# Reading an Interface One Change at a Time: A Minibinder on an Amino Acid-Binding Protein

A phenylalanine on a β-strand is the most distinctive feature of this site: a broad aromatic face on the target, an amino acid-binding protein. The sequence below may be only one domain of it.

Target sequence: MPVKQITVFLENKCGRLASVTRVIGDQGINIRAFSVADTTDFGILRLIVNEPDRAYEALRKANFTVRMTEVIAVQIPDRPGGLADVLDLMQEAGINIEYMYAFVAQVSGDALAVFRVENTRVAEQLMLGKGIKVLSGEEVYNL

Starting minibinder: SREVRSVRRSSADGRVSLDLRIFEHADGSRVFLPPVNPESGSPADDRAANALRLWALRFIAEYMANN

Structure prediction before any mutation:
């Protein structure tokens, strides 16, 4: 099963981002990965947590603009160029990557990265067909 | 884009650390990436990693307000 990412759209970025940490912390929800991107006008928080449905509902009830987004979690081969190899496979297969971010650097020599792609099932099948591990949602939530 | 800052914080026992990396694009937009390393999977290390991630989010909020 694909990984559920929570995407939070942040107007008034600095105060709202701090408020997200309070909402998540008060629920006892663990963050497995995140990235933040911002522009002059707004910020985007991307969260992977151990209890995505609870986190989504808590943030929605706290009046955040949130979406549930489907992503894949890929174990990057532990070698020079391992990330580039994954990116090349996706490009060669015509898979558009909307964004990516790493969330575990070199745990046991392996890195884990999240990819947002248009068709997660196609990307998952491609990676598995090349012997590249794709983590299930359960595997990511229970890391 | 280029890395403009890196901030590292470790758990009290030093077993878990987070390395917050801040990137800035030519148009002034920014990306904040906080890999955690290493992590044993023990309950204590899981709690430390989560605390570091919460700290990183608060750091980013303050960074955005002041930069």

That phenylalanine is the target's F34. In the starting design, binder residues P34, R53, A56, L57 and I60 all packed against it. Alongside it lay the target's helix residues L17, A18 and T21, and further along its strand, V36 and D38. The binder met this surface with one strand (S29 to P38) and one helix (N50 to A65). Binder R30 formed a salt bridge with target D38, while N50 and R53 hydrogen-bonded to the edge of the target around N30 to R32.

Structures and outcomes alike are a prediction model's reading of the interface, not laboratory measurements. Each design below was built on the current lead, which at first was the starting design.

## L33M + N37H + I60A

What happened to predicted binding with L33M + N37H + I60A was that it went down sharply. Binder I60, on the helix, had packed on target L17, F34 and V36; strand residues L33 and N37 had made only marginal contacts. The model could not place the new complex with confidence. Alanine's smaller side chain probably filled the greasy pocket less well, but the three changes came together and cannot be separated.

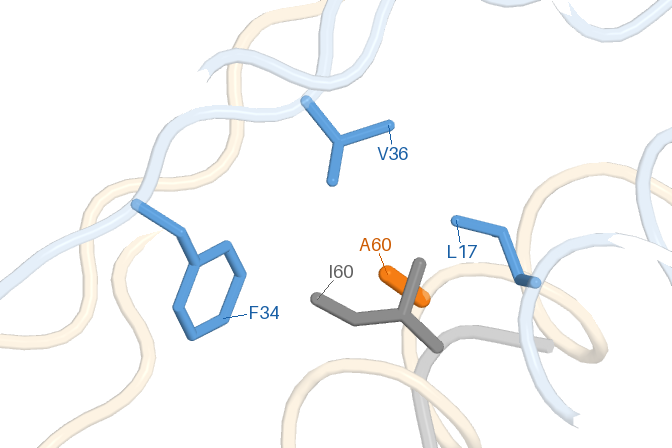
Close-up of I60A, with the old side chain in gray, the new one in orange and target residues L17, F34 and V36 in blue. These views use one predicted model apiece and draw its polar contacts as dashes; the text follows the consensus of the predictions, so the two can differ.

## S29N + R58K

Owing to S29N + R58K, the complex was predicted to weaken greatly. Yet binder residue 29, at the start of the strand, still packed on target T39, and residue 58, on the helix, still packed on T21. Binder V31 and A49 even gained packing, on target A37 and Q106. These contacts do not explain the drop.

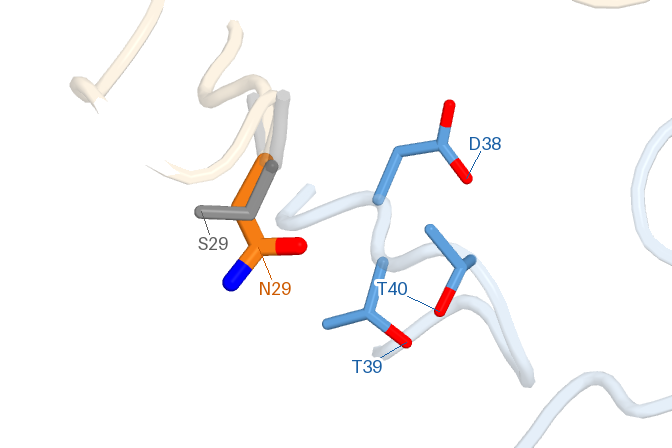
Close-up of S29N near target residues D38, T39 and T40.

## N37F

N37F was flagged as a likely loss of affinity by the model, plain rather than large. Binder N37, near the end of the strand, had only grazed target A105 and Q106. Phenylalanine packed on V104 instead, and the backbone of binder R30 picked up a further hydrogen bond to D38. On contacts alone this looks like a gain, so the reason for the loss stays open.

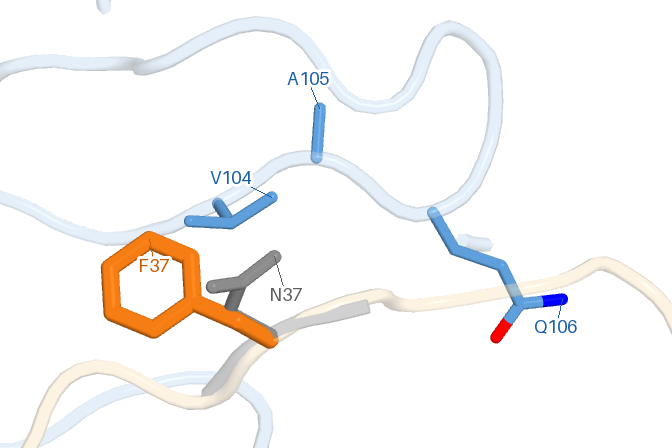
Close-up of N37F near target residues V104, A105 and Q106.

## P34M + V36Y + A61Y

If tested, P34M + V36Y + A61Y would be expected to come out far behind the current lead. Binder P34 had packed on target F34, and helix residue A61 on L17 and A18, while strand residue V36 had lightly touched F103 to A105. No reliable placement emerged for the new design. Tyrosine is much bulkier than alanine, so crowding at position 61 is one plausible cause, though not an isolated one.

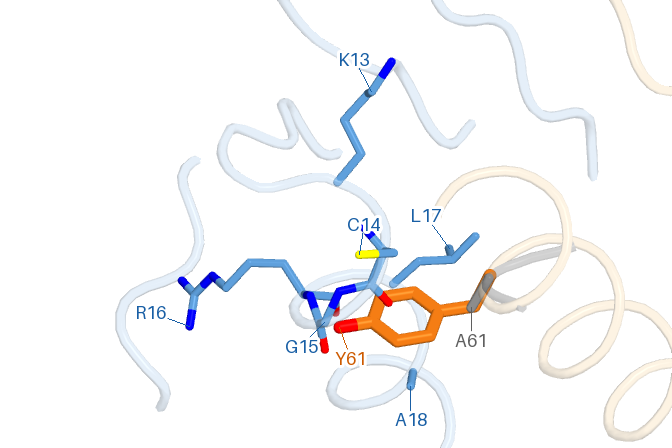
Close-up of A61Y, laid onto the earlier design's pose, near target residues K13 to A18.

## R30M

When R30M was modeled, the complex with the target was strongly destabilized. Binder R30, on the strand, had packed on target D38 and paired with it through both a salt bridge and backbone hydrogen bonding. With methionine the predicted pose was no longer dependable. Methionine carries no charge and cannot form the salt bridge, which is the likely reason. As a single change, this one points to position 30 itself.

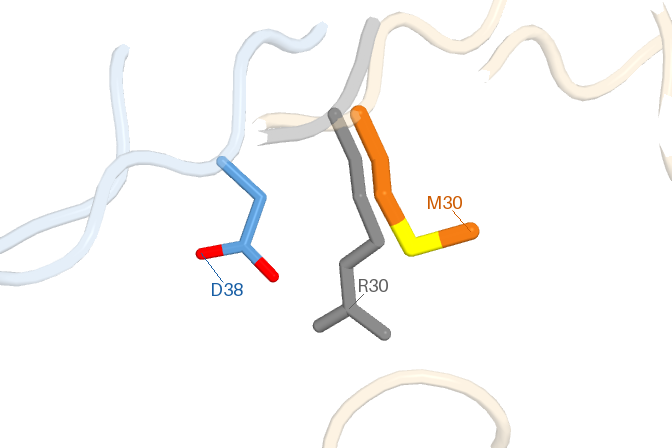
Close-up of R30M near target residue D38.

## R30Y + P34T + A61D

What happened to predicted binding with R30Y + P34T + A61D was a steep fall. The same binder arginine was replaced, along with the proline on target F34 and the helix alanine on L17 and A18. Again the model gave no trustworthy arrangement. Tyrosine, like methionine, cannot replace the salt bridge to D38, which may have contributed; the shares of the other two changes are unknown.

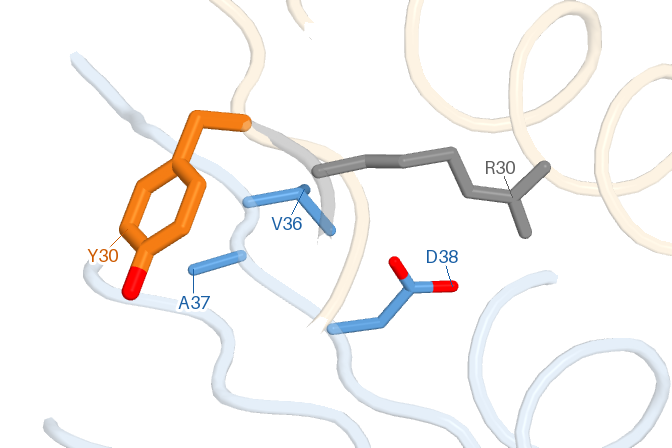
Close-up of R30Y, laid onto the earlier design's pose, near target residues V36, A37 and D38.

## L54F + I60R + A65I

Owing to L54F + I60R + A65I, the complex was predicted to weaken greatly. All three residues sit on the binder's helix: L54 had packed on target T21 and I31, I60 on L17, F34 and V36, and A65 on C14. The new pose was too uncertain to read. A charged arginine probably suits the greasy surroundings of position 60 poorly, but no single change can be blamed.

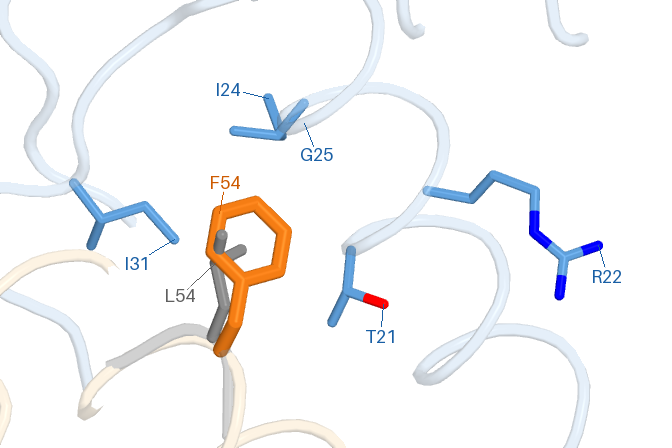
Close-up of L54F, laid onto the earlier design's pose, near target residues T21, R22, I24, G25 and I31.

## R58E

R58E was flagged as a likely large loss of predicted affinity. Binder R58, on the helix, had packed on target T21; glutamate, which is shorter and oppositely charged, made only slight contact there. The lost packing may have hurt, but one such contact seems too little to account for the size of the fall.

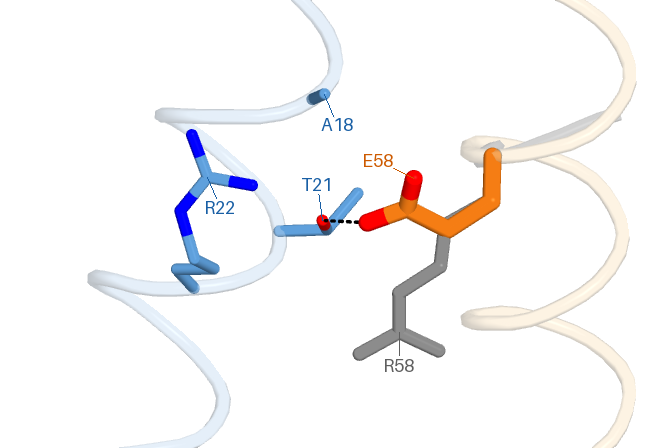
Close-up of R58E near target residues A18, T21 and R22.

## P35A + G41R

If tested, P35A + G41R would be expected to come out ahead of the current lead. Binder P35, on the strand, had lightly touched target F103 and A105; alanine kept only the touch on F103. G41, in a loop, had no steady contact, whereas arginine's side chain hydrogen-bonded to the backbone of target L143. That new bond is a plausible source of the gain, though the changes were not tried apart. Both were carried forward into the new lead.

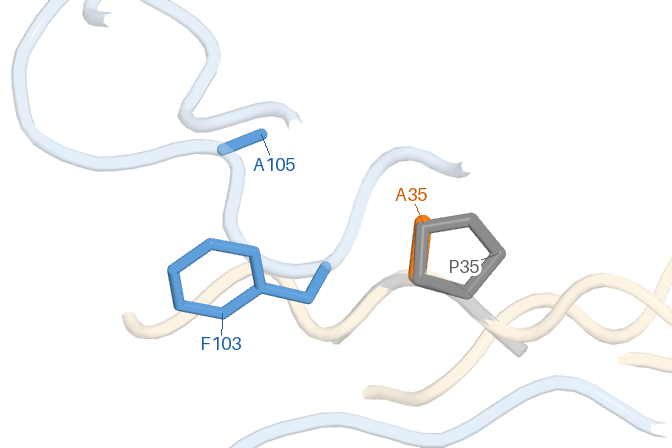
Close-up of P35A near target residues F103 and A105.

## V31D + N37F + M64R

When V31D + N37F + M64R was modeled on that lead, the complex with the target was stabilized. Strand residue 31 still made only light contacts, now reaching target R46 as well as V36 and A37. F37 packed on A105 and V107. On the binder's helix, M64 had packed on K13 and D38; its replacement formed a salt bridge with D38, while A65 lost its packing on C14. Arginine's positive charge suits the negative D38, a likely help. N37F had been predicted to hurt when tried alone in the starting design, so its effect may depend on its surroundings. All three changes joined the lead.

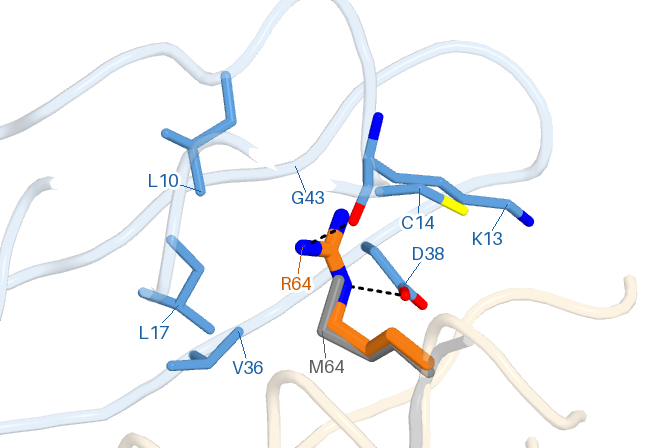
Close-up of M64R near target residues L10, K13, C14, L17, V36, D38 and G43.

## A35L + N50F + R64N

What happened to predicted binding with A35L + N50F + R64N was a large drop. Binder N50, on the helix, had hydrogen-bonded to target N30 and to the backbone of I31; R64 had held its salt bridge to D38; and A35 had barely met A105. The model found no pose it could trust. Phenylalanine's side chain cannot hydrogen-bond as asparagine's does, one probable cost among three combined changes.

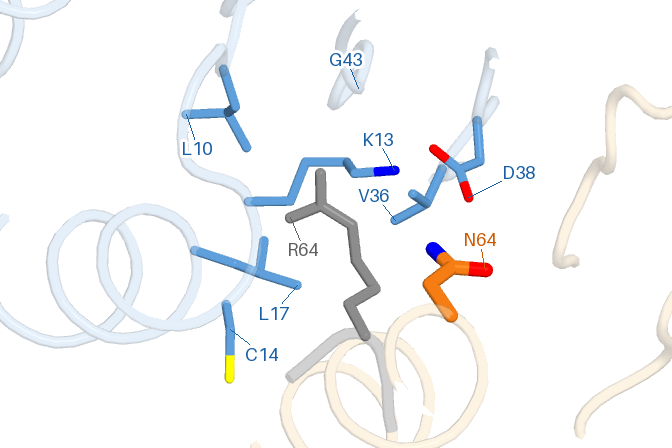
Close-up of R64N near target residues L10, K13, C14, L17, V36, D38 and G43.

## R30L + R53W + L57I

Owing to R30L + R53W + L57I, the complex was predicted to weaken greatly. Binder R30 had its salt bridge to target D38. On the helix, R53 packed on I31, R32 and F34 and hydrogen-bonded to the backbone of I31 and R32, while L57 packed on T21 and F34. The new arrangement could not be resolved. Uncharged leucine cannot keep the bridge to D38, a likely part of the loss, but the changes came as a set.

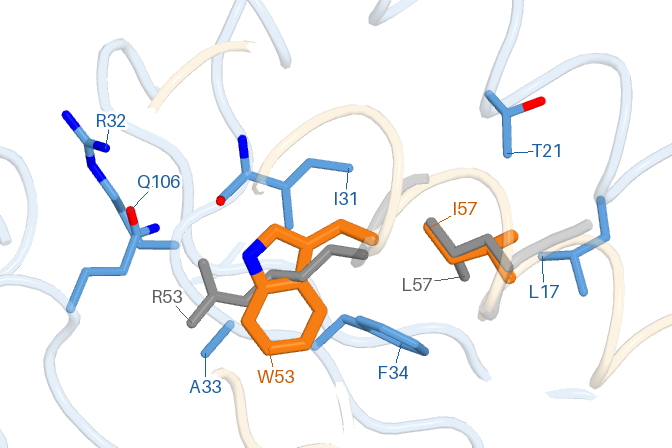
Close-up of R53W and L57I near target residues L17, T21, I31, R32, A33, F34 and Q106.

## S29T + F32Y + L33I

S29T + F32Y + L33I was flagged as a probable no-op for predicted affinity, so the lead stayed as it was. T29 kept its packing on target T39, and I33 lost the faint contacts L33 had made with S35 and Y101. Y32 kept F32's packing and backbone hydrogen bond to V36, and added packing and a hydrogen bond to D38. Elsewhere, binder D46 gained a salt bridge with target R32 and R64 packed on D38, but binder R30 lost its packing and salt bridge there. Gains and losses may simply have offset each other.

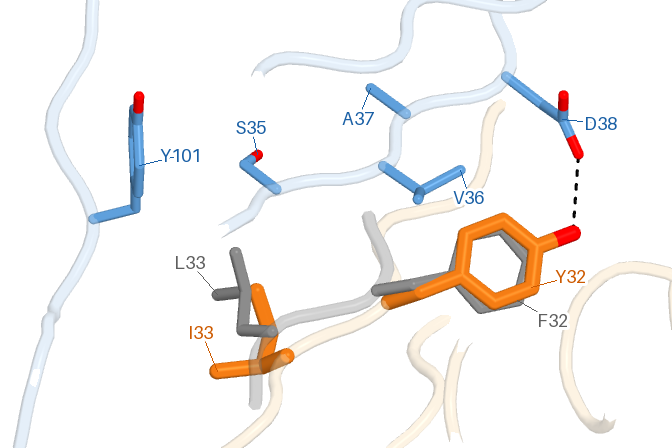
Close-up of F32Y and L33I near target residues S35, V36, A37, D38 and Y101.

## L33V + R41K + L57A

If tested, L33V + R41K + L57A would be expected to come out far behind the current lead. V33 only brushed target A102, and loop residue K41 made no steady contact. L57's packing on T21 and F34 shrank to a light touch with alanine, and binder A61 lost its packing on A18. D46 did gain a salt bridge with target R32. The smaller side chain at 57 probably gave up useful greasy contact, though its share is not isolated.

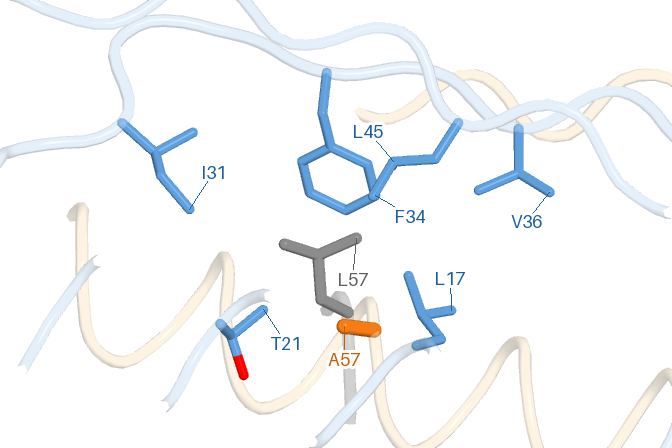
Close-up of L57A near target residues L17, T21, I31, F34, V36 and L45.

## E24R

When E24R was modeled, the complex with the target was stabilized, a plain gain. Binder residue 24 lies on a strand away from the interface and made no steady target contact before or after. The contacts therefore offer no explanation. The change was carried forward.

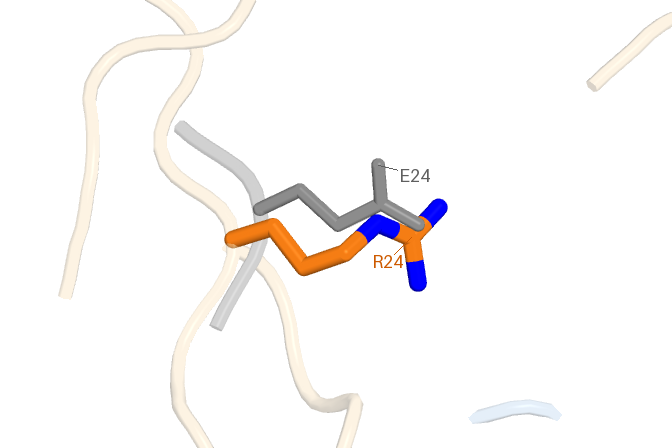
Close-up of E24R, with no target residue close enough to be drawn.

## L57F + R64L

What happened to predicted binding with L57F + R64L was a steep decline. F57 packed more widely, on target L17, T21, I31, F34, L45 and L47, and S29 gained packing on T39. L64 still packed on D38 but lost the salt bridge; F32 lost packing on D38, and N50 its hydrogen bond to the backbone of I31. Leucine's lack of charge may have mattered, and the wider packing evidently did not compensate.

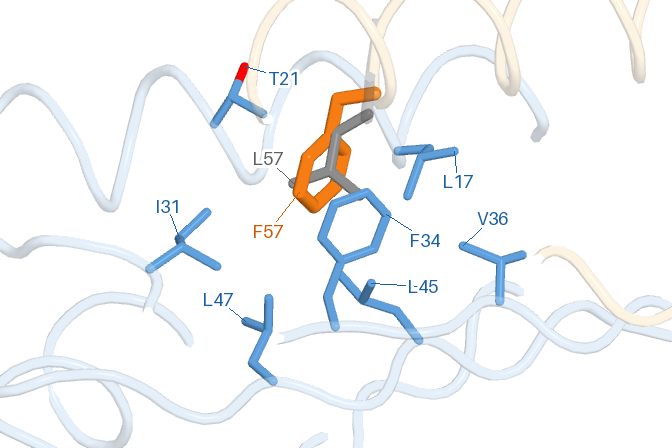
Close-up of L57F near target residues L17, T21, I31, F34, V36, L45 and L47.

## F37D + R41E + R64D

Owing to F37D + R41E + R64D, the complex was predicted to weaken greatly. D37 merely grazed target Q106 where F37 had packed on A105, E41 lost the hydrogen bond to the backbone of L143, and D64 only skimmed K13. F32 also lost packing on D38, though L57 gained some on L17. Aspartate at 64 shares D38's negative charge, so it probably suits that spot badly; the three effects remain entangled.

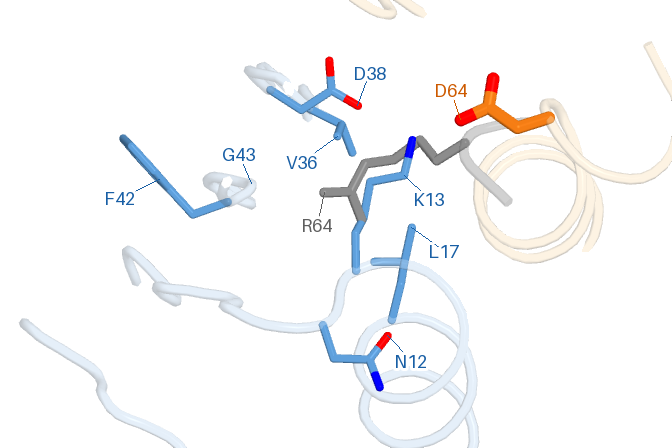
Close-up of R64D near target residues N12, K13, L17, V36, D38, F42 and G43.

## The Best Design

The overall best was the lead after E24R, combining E24R, V31D, P35A, N37F, G41R and M64R. It was predicted to bind far better than the starting design, with a confidently modeled interface.

Final design: SREVRSVRRSSADGRVSLDLRIFRHADGSRDFLPAVFPESRSPADDRAANALRLWALRFIAEYRANN

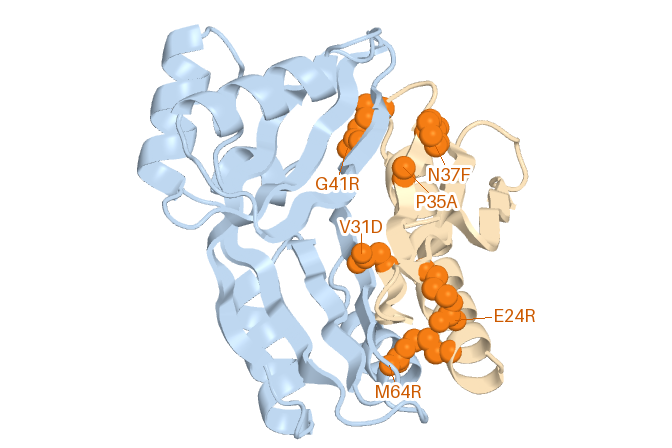
The whole final complex, with the target in pale blue, the binder in pale orange and the side chains that differ from the start as orange spheres.

## What This Target Wants from a Binder

The predictions favor positive charge facing target D38. Arginine at binder position 30 has the clearest support, since R30M failed alone. Arginine at 64 also bridges to D38, and designs with asparagine, leucine or aspartate there all fell, though always alongside other changes.

Around target F34, L17 and T21, they favor a fitted, greasy helix face: leucine at 57, isoleucine at 60 and small alanine at 61. Designs that shrank, enlarged or reshaped 57, put alanine or arginine at 60, or put tyrosine or aspartate at 61 fared much worse, but none of these changes was isolated. More contact was not always better, as L57F + R64L showed.

At the target's N30 to R32 edge, side chains that hydrogen-bond, N50 and R53, are worth keeping, on the tentative evidence of combined changes. Arginine at 58 is also favored: glutamate was predicted to hurt on its own, for reasons the contacts only partly show. Position 32 seems to accept phenylalanine or tyrosine.

Arginine at 41 and phenylalanine at 37 belong to the best design, but their separate value is unsettled, and phenylalanine at 37 was unfavorable alone in the starting design. E24R is a reminder that a predicted gain can arise away from the interface, without a visible cause. Above all, the predictions advise against removing the charge at position 30.